# A minibinder against an anti-sigma factor antagonist, replacement by replacement

The starting design is a 64-residue, three-helix minibinder modelled against an anti-sigma factor antagonist from Desulfovibrionaceae.

Target sequence (possibly one domain): MELIVTTTGPVTVLKIDGRLDSGSSKELEDKVMGVVTGGATKVVMDFGGVDYINSSGLRVLLMAFQHLKRGGGMLHLCDIKDYMREVFEISGYNELFPIFPDQAQAVAGFKG

Starting design: QTLARILLNPDFDDKDFDKQFYSVVKRRAKRFFKKRAKSNDPNDKAVRQVLDFMDDMKKEIAKR

Here is the predicted structure of the unmutated complex.
Amino acid sequence: MELIVTTTGPVTVLKIDGRLDSGSSKELEDKVMGVVTGGATKVVMDFGGVDYINSSGLRVLLMAFQHLKRGGGMLHLCDIKDYMREVFEISGYNELFPIFPDQAQAVAGFKG
Amino acid sequence: QTLARILLNPDFDDKDFDKQFYSVVKRRAKRFFKKRAKSNDPNDKAVRQVLDFMDDMKKEIAKR
């Protein structure tokens, strides 16, 4: 799993590439929690390179969201492959997180 | 709405979360498979992803 962190204005973007299993989800958790405890309040996660996610990976997103909400922030998701969306739907995450087609739209979603 | 309440409940400990989350996922997955059975497409990537996800969840719960 590879993770790239960039900043676009007030928005922090995490692009995830590879598989989110129990081991790599720990790596994601450490990075994401470092970002949100460091003060980030508007976070985008880009799943364009993600071809597998298990329950550990989904739990990281929930932990990040809970922390962001306490700080008045929000988590936006983007670029989820069509076949991967079904995993988000059966988990209910499509009802919890705004999902956008790409990073640009996910970033623009914070203006609204 | 019920699922959001489970996912956002800050009072869940890890073992209660896993059990309740699996129950919700199992119910929603059954509905997904019922709808997809009508398509009769054995190479449906979405079906394979959901099957792999469910199998992984069962293994993770059995370990803990």
């Amino acid at each position: 799993m590879e993770l790239i962190v960039t900043t676009t204005g007030p928005v922090t973007v995490l692009k995830i590439d590879g598989r989110l299993d129990s081991g790599s989800s720990k790596e994601l958790e450490d990075k994401v929690m470092g970002v949100v405890t460091g003060g980030a309040t508007k976070v985008v996660m880009d799943f364009g390179g993600v071809d597998y996610i298990n329950s550990s990976g989904l739990r990281v997103l929930l932990m990040a969201f809970q922390h962001l909400k306490r700080g008045g922030g929000m988590l936006h998701l983007c670029d989820i492959k069509d076949y991967m969306r079904e995993v988000f739907e059966i988990s209910g995450y499509n009802e919890l997180f705004p999902i956008f087609p790409d990073q640009a739209q996910a970033v623009a979603g914070f203006k609204g | 709405q019920t699922l959001a309440r489970i996912l956002l409940n800050p009072d869940f400990d890890d073992k209660d979360f896993d059990k309740q989350f699996y129950s919700v996922v199992k119910r929603r997955a059954k509905r997904f498979f019922k709808k997809r059975a009508k398509s009769n497409d054995p190479n449906d990537k979405a079906v394979r992803q959901v099957l792999d996800f469910m199998d992984d969840m069962k293994k993770e719960i059995a370990k803990r």

Helix 1 rests on the target's Leu62, Phe65, Ser91 and Gly92. Helix 2 runs from target Arg59 past Ile90 to Glu86, with salt bridges at both ends. Helix 3 covers target Tyr83, Val87, Leu58 and Asn54.

All structures and changes in binding here are a computational model's predictions, not measurements. Replacements are always in the binder, and each mutant is built on and compared with the running best.

## p.Ala46Lys and p.Phe53Ile

Q: What happens with lysine at 46 and isoleucine at 53, both in helix 3?

A: The mutant is a poorer predicted binder. Lys46 adds a salt bridge to target Asp82, but the binder's Ile53 misses target Val87 and Ile90, which phenylalanine reached. Lost hydrophobic coverage may outweigh the new charge pair.

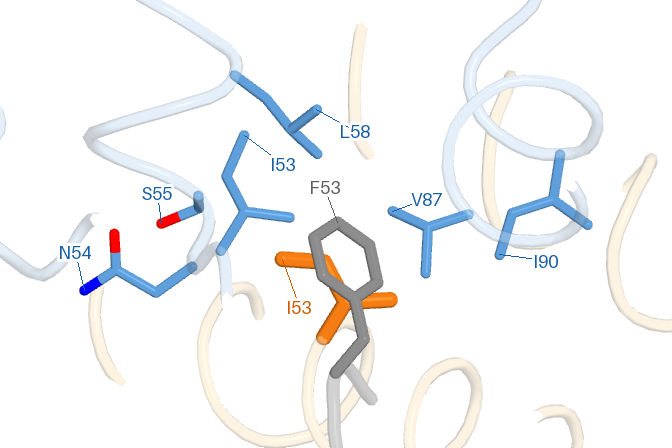
p.Phe53Ile beside target Leu58, Val87 and Ile90, with the old side chain gray, the new one orange and target residues blue. Only one of the repeated predictions is pictured each time, with dashes for its possible hydrogen bonds; the text counts only contacts that most of the models share.

## p.Asp56Leu

Q: How does leucine do in place of helix 3's Asp56?

A: Predicted affinity is lower. Aspartate hydrogen-bonds to target Asn54, which leucine's side chain cannot do. That loss is a plausible cause, though the new pose is too uncertain to confirm it.

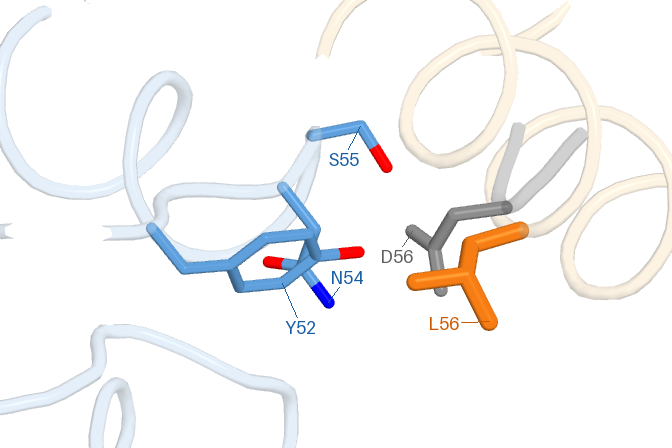
p.Asp56Leu with target Tyr52, Asn54 and Ser55.

## p.Phe12Leu

Q: What does leucine do at 12, in the loop after helix 1?

A: It ranks better and becomes the running best. Neither side chain touches the target consistently here. Elsewhere, binder Phe21 gains target Tyr93 while binder Phe53 loses target Ile90, so the contacts offer no clear explanation.

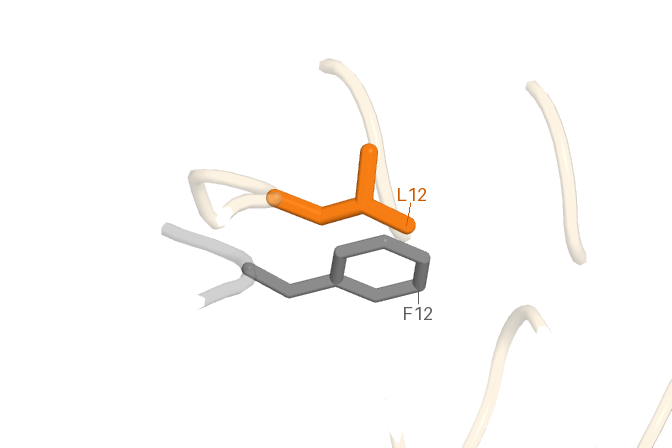
p.Phe12Leu, with no target residue close enough to draw.

## p.Ala4Leu and p.Gln49Ala

Q: What comes of enlarging position 4 in helix 1 while trimming 49 in helix 3?

A: The modelled interaction gets stronger, and both replacements are kept. Leu4 reaches target Glu95 and Leu96, where alanine had no steady contact. Ala49 gives up glutamine's hydrogen bond to the target's Asp51 backbone and only grazes its Tyr83, Met84 and Val87. The added packing may help, but neither replacement is tested alone.

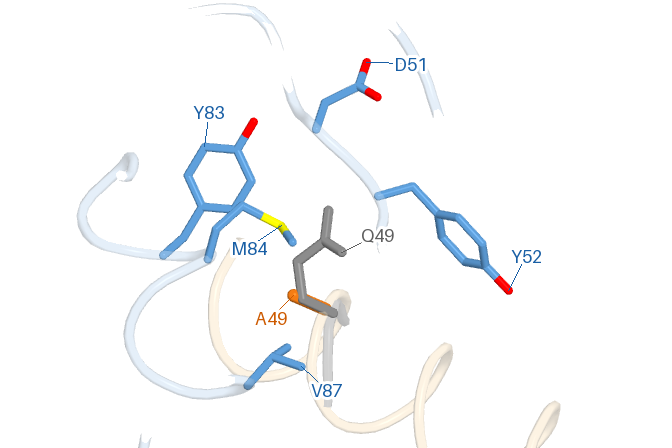
p.Gln49Ala with target Asp51, Tyr83, Met84 and Val87.

## p.Val50Lys and p.Asp56Tyr

Q: How does helix 3 respond to lysine at 50 and tyrosine at 56?

A: Predicted affinity is far lower, and the mutant cannot be placed reliably. Val50 packed against target Glu86 and Ile90, where lysine may be too long and polar. Tyrosine also removes the carboxylate that bonded to target Asn54.

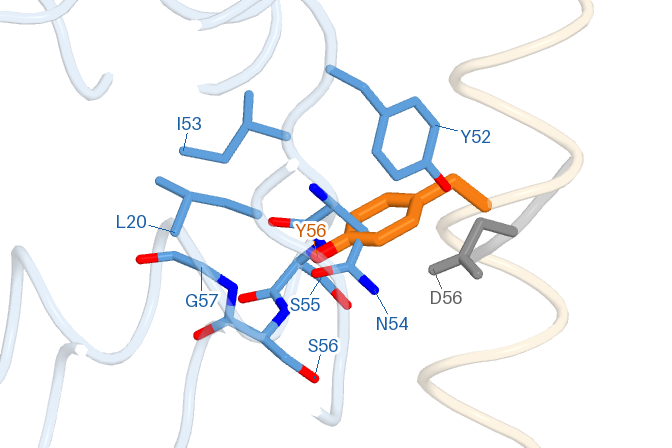
p.Asp56Tyr laid onto the earlier design's pose, near target Tyr52, Asn54 and Ser55.

## p.Gln1Lys and p.Val50His

Q: What about lysine at the N-terminus and histidine at 50?

A: This mutant ranks far worse, with no dependable pose. Gln1 only brushed target Glu95, so suspicion falls on putting a polar ring where valine met target Ile90, though the pair cannot be separated.

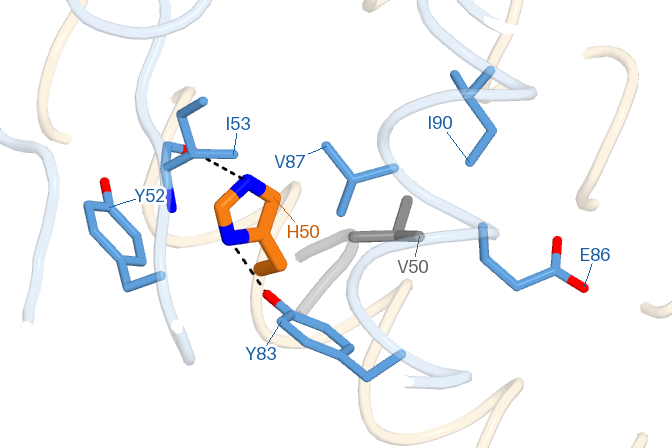
p.Val50His with target Tyr83, Glu86, Val87 and Ile90.

## p.Phe21Leu and p.Phe53Ile

Q: What follows when phenylalanines in helices 2 and 3 become aliphatic?

A: The modelled interaction gets much weaker. Phe21 packed on target Ser91 and Tyr93, whereas leucine only skims target Leu58 and Ser91. The binder's Ile53 loses target Ser55 and Val87. The smaller side chains probably leave this surface underfilled.

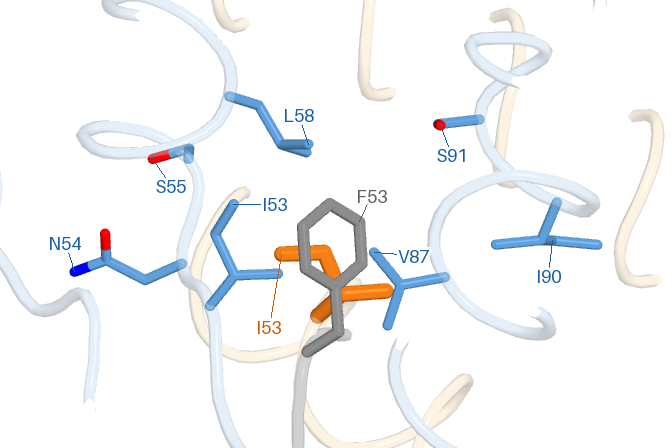
p.Phe53Ile with target Asn54, Ser55, Leu58 and Val87.

## p.Phe21Trp

Q: How does tryptophan fare at 21 in helix 2?

A: It gives a better predicted binder and is carried forward. Trp21 keeps target Tyr93, extends to target Ser55 and Leu58, and hydrogen-bonds to the target's Ser91 backbone. The site appears to suit indole, which combines a broad hydrophobic face with an NH donor.

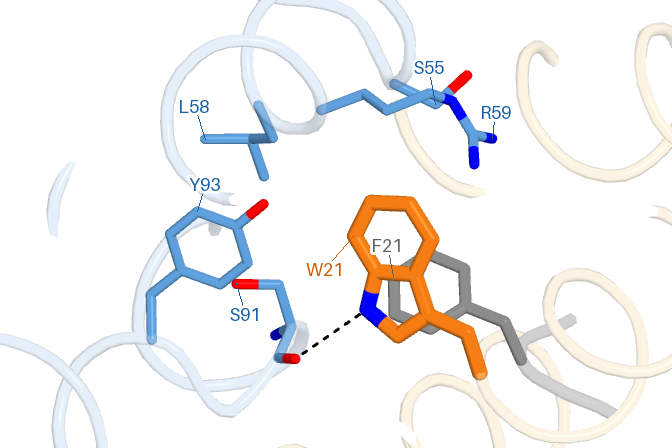
p.Phe21Trp with target Ser55, Leu58, Ser91 and Tyr93.

## p.Pro10Ala, p.Val24Ala and p.Val25Ser

Q: What results from alanine at loop position 10, with smaller residues at 24 and 25 in helix 2?

A: Predicted affinity is higher, and all three join the running best. Unlike proline, Ala10 makes a backbone hydrogen bond to target Gln66. Ser25 trades valine's packing on target Ile90 for a hydrogen bond to that residue's backbone. Ala24 loses only glancing contact with target Ile90 and Ser91. The new bonds may explain the gain, but the credit cannot be divided.

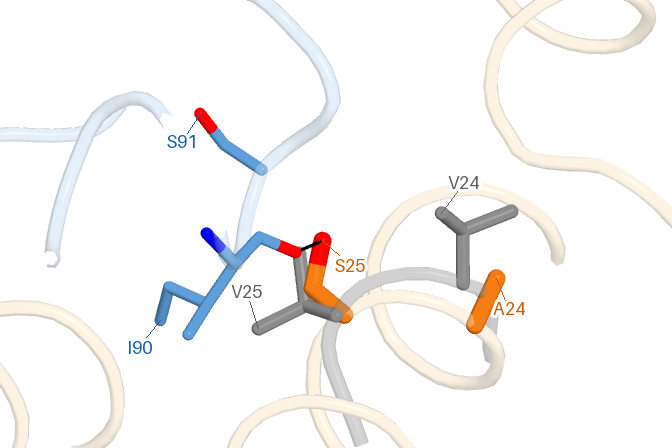
p.Val25Ser and p.Val24Ala with target Ile90 and Ser91.

## p.Leu4Arg, p.Asp16Ala and p.Arg28Asn

Q: What is the effect of arginine at 4, plus alanine at 16 and asparagine at 28 in helix 2?

A: The mutant ranks worse. Arg4 bonds to the target's Glu95 backbone but gives up leucine's packing there and on target Leu96. Asn28 loses the salt bridge to target Glu95 and bonds to the target's backbone at Ile90 instead of Glu89, while binder Ser25 loses its own bond there. Position 16 has no steady contact either way.

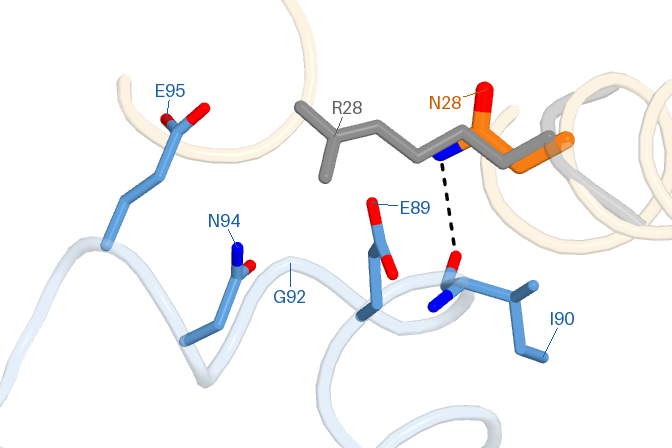
p.Arg28Asn with target Glu89, Ile90 and Glu95.

## p.Arg28Asn and p.Lys45Arg

Q: What if asparagine at 28 is paired with arginine at 45 in helix 3?

A: Predicted affinity is about the same, so the running best stands. Asn28 makes the same exchange as before, and Arg45 adds a hydrogen bond to target Tyr83, on which lysine already packed. Asn28 seems tolerable, which points tentatively to position 4 or 16 for the previous drop.

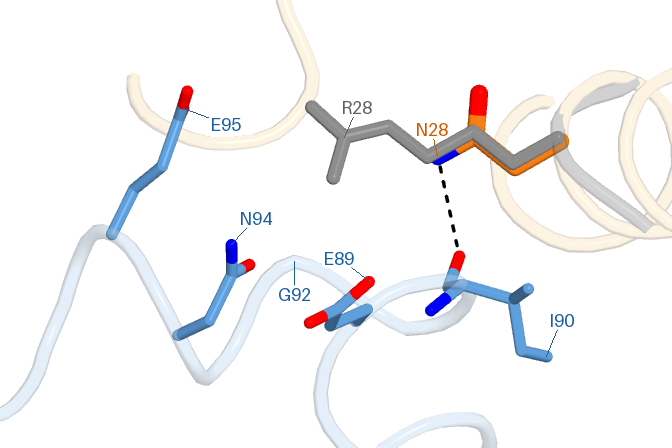
p.Arg28Asn near target Glu89, Ile90 and Glu95.

## p.Leu7Ile, p.Arg36Glu and p.Val50Ala

Q: How do isoleucine at 7, glutamate at 36 and alanine at 50, one per helix, work together?

A: They make a poorer predicted binder. Ile7 keeps leucine's contacts with target Gly92, Tyr93 and Leu96 and adds target Leu62. Glu36 loses arginine's faint contact with target Glu86 and shares its negative charge. Ala50 only grazes target Val87 and Ile90, so it may be too small to replace valine.

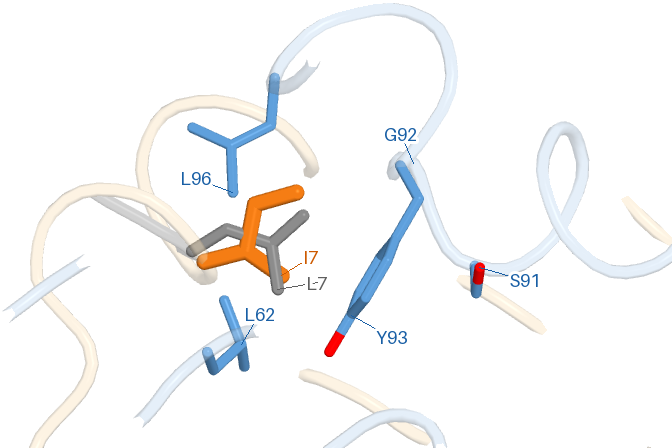
p.Leu7Ile with target Leu62, Gly92, Tyr93 and Leu96.

## p.Trp21His and p.Lys45Val

Q: What happens with histidine at 21 and valine at 45?

A: The modelled interaction gets far weaker, and the pose becomes uncertain. Histidine is probably too small and polar to cover the target's Leu58 and Tyr93 as tryptophan does. Valine may also fall short of target Tyr83, which lysine reached.

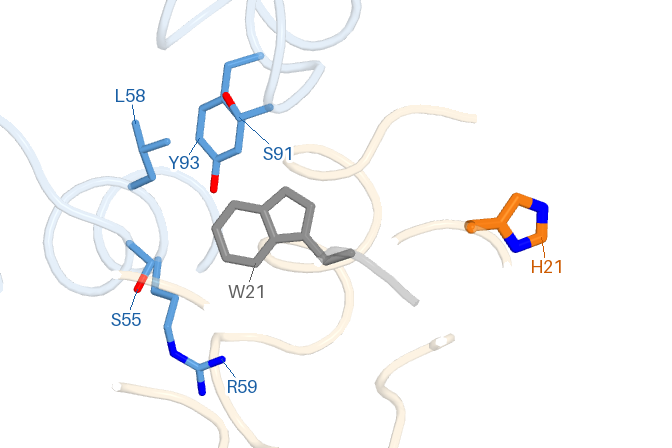
p.Trp21His laid onto the earlier design's pose, with target Leu58, Ser91 and Tyr93.

## p.Leu4Phe, p.Leu12Gln and p.Arg28Phe

Q: What comes of phenylalanines at 4 and 28 with glutamine at 12?

A: Predicted affinity is much lower, with no trustworthy pose. In the running best, Leu12 now packs on target Leu62 and Met63, a greasy patch unlikely to suit glutamine. Phe28 cannot make arginine's side-chain bonds to target Glu89 and Glu95, and Phe4 may crowd target Leu96. Any could contribute.

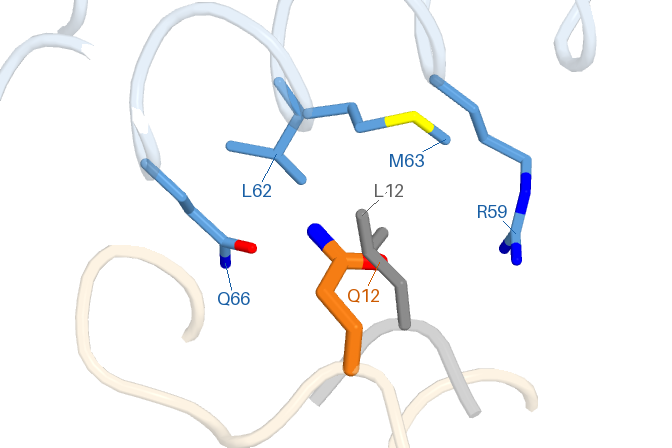
p.Leu12Gln laid onto the earlier design's pose, with target Arg59, Leu62 and Met63.

## p.Lys15Pro and p.Lys45Arg

Q: How does proline at 15, early in helix 2, combine with arginine at 45?

A: The mutant ranks about level, and neither replacement is kept. Position 15 has no steady target contact before or after. Arg45 again hydrogen-bonds to target Tyr83, apparently to little benefit.

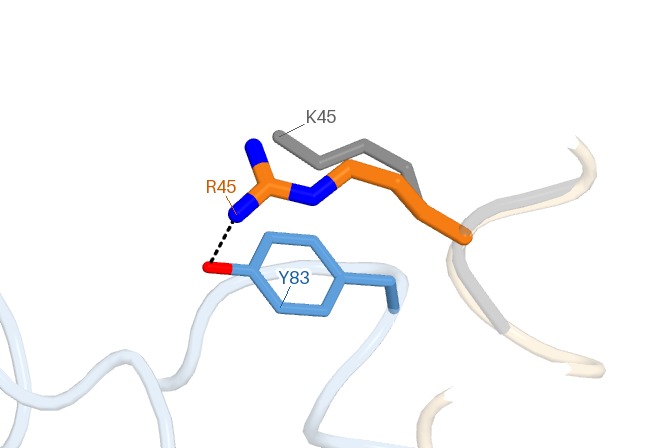
p.Lys45Arg with target Tyr83.

## p.Lys38Arg and p.Asp44Glu

Q: What do arginine at 38 in helix 2 and glutamate at loop position 44 do?

A: The modelled interaction is essentially unchanged, as is the running best. Both replacements preserve charge, and neither position contacts the target consistently.

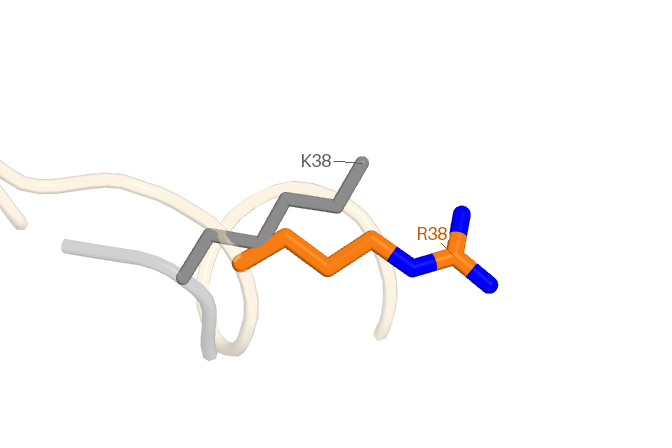
p.Lys38Arg, with no target residue close enough to draw.

## p.Leu12Tyr

Q: How does tyrosine do at loop position 12?

A: It ranks worse. The backbone hydrogen bond to target Arg59 survives, but the side chain shifts from target Leu62 and Met63 to Met63 and Gln66. Since leucine also outranks phenylalanine here, a compact aliphatic group probably fits better than a ring.

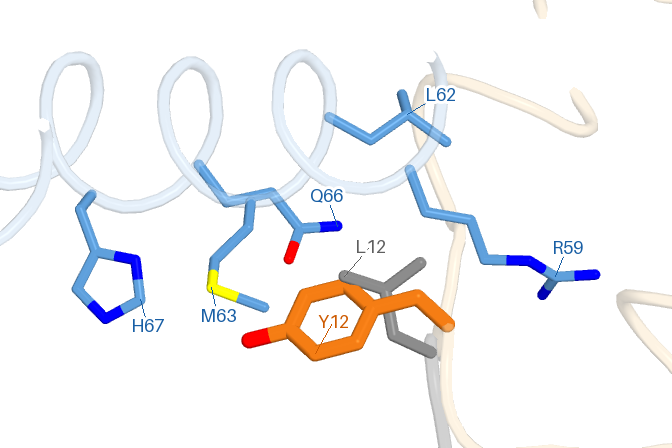
p.Leu12Tyr with target Arg59, Leu62, Met63 and Gln66.

## The combined replacements

The overall best is a far better predicted binder than the start, with a confidently modelled interface. It carries p.Ala4Leu, p.Pro10Ala, p.Phe12Leu, p.Phe21Trp, p.Val24Ala, p.Val25Ser and p.Gln49Ala.

Final design: QTLLRILLNADLDDKDFDKQWYSASKRRAKRFFKKRAKSNDPNDKAVRAVLDFMDDMKKEIAKR

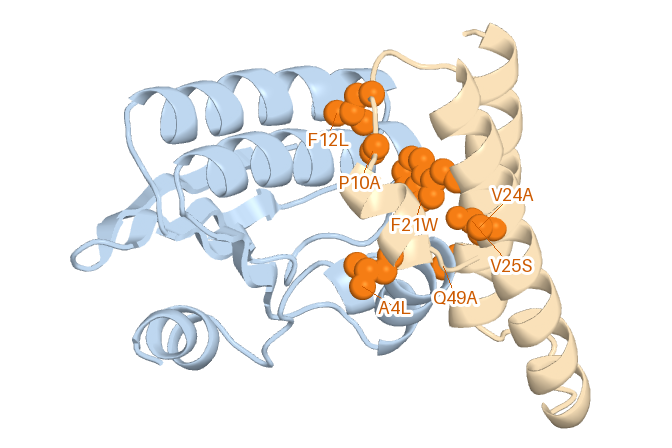
The final complex, with the target pale blue, the binder pale orange and side chains that differ from the start as orange spheres.

## What this target wants

The predictions favor hydrophobic side chains of the right size. The clearest cases are tryptophan at binder position 21, spanning target Leu58, Ser91 and Tyr93, and leucine at 12, against target Leu62 and Met63. Mutants with several replacements also support the binder's Phe53 over target Leu58 and Val87, its Val50 against target Ile90, and its Leu4 on target Leu96.

Among polar contacts, the predictions favor keeping binder Asp56 beside target Asn54. The hydrogen bonds from binder Ala10 and Ser25 may help too. Position 28 seems to accept arginine or asparagine, and 45 lysine or arginine.

The predictions argue against smaller side chains at 21 and 53, polar or very small ones at 50, aromatic or polar ones at 12, and replacing the carboxylate at 56 with leucine or tyrosine.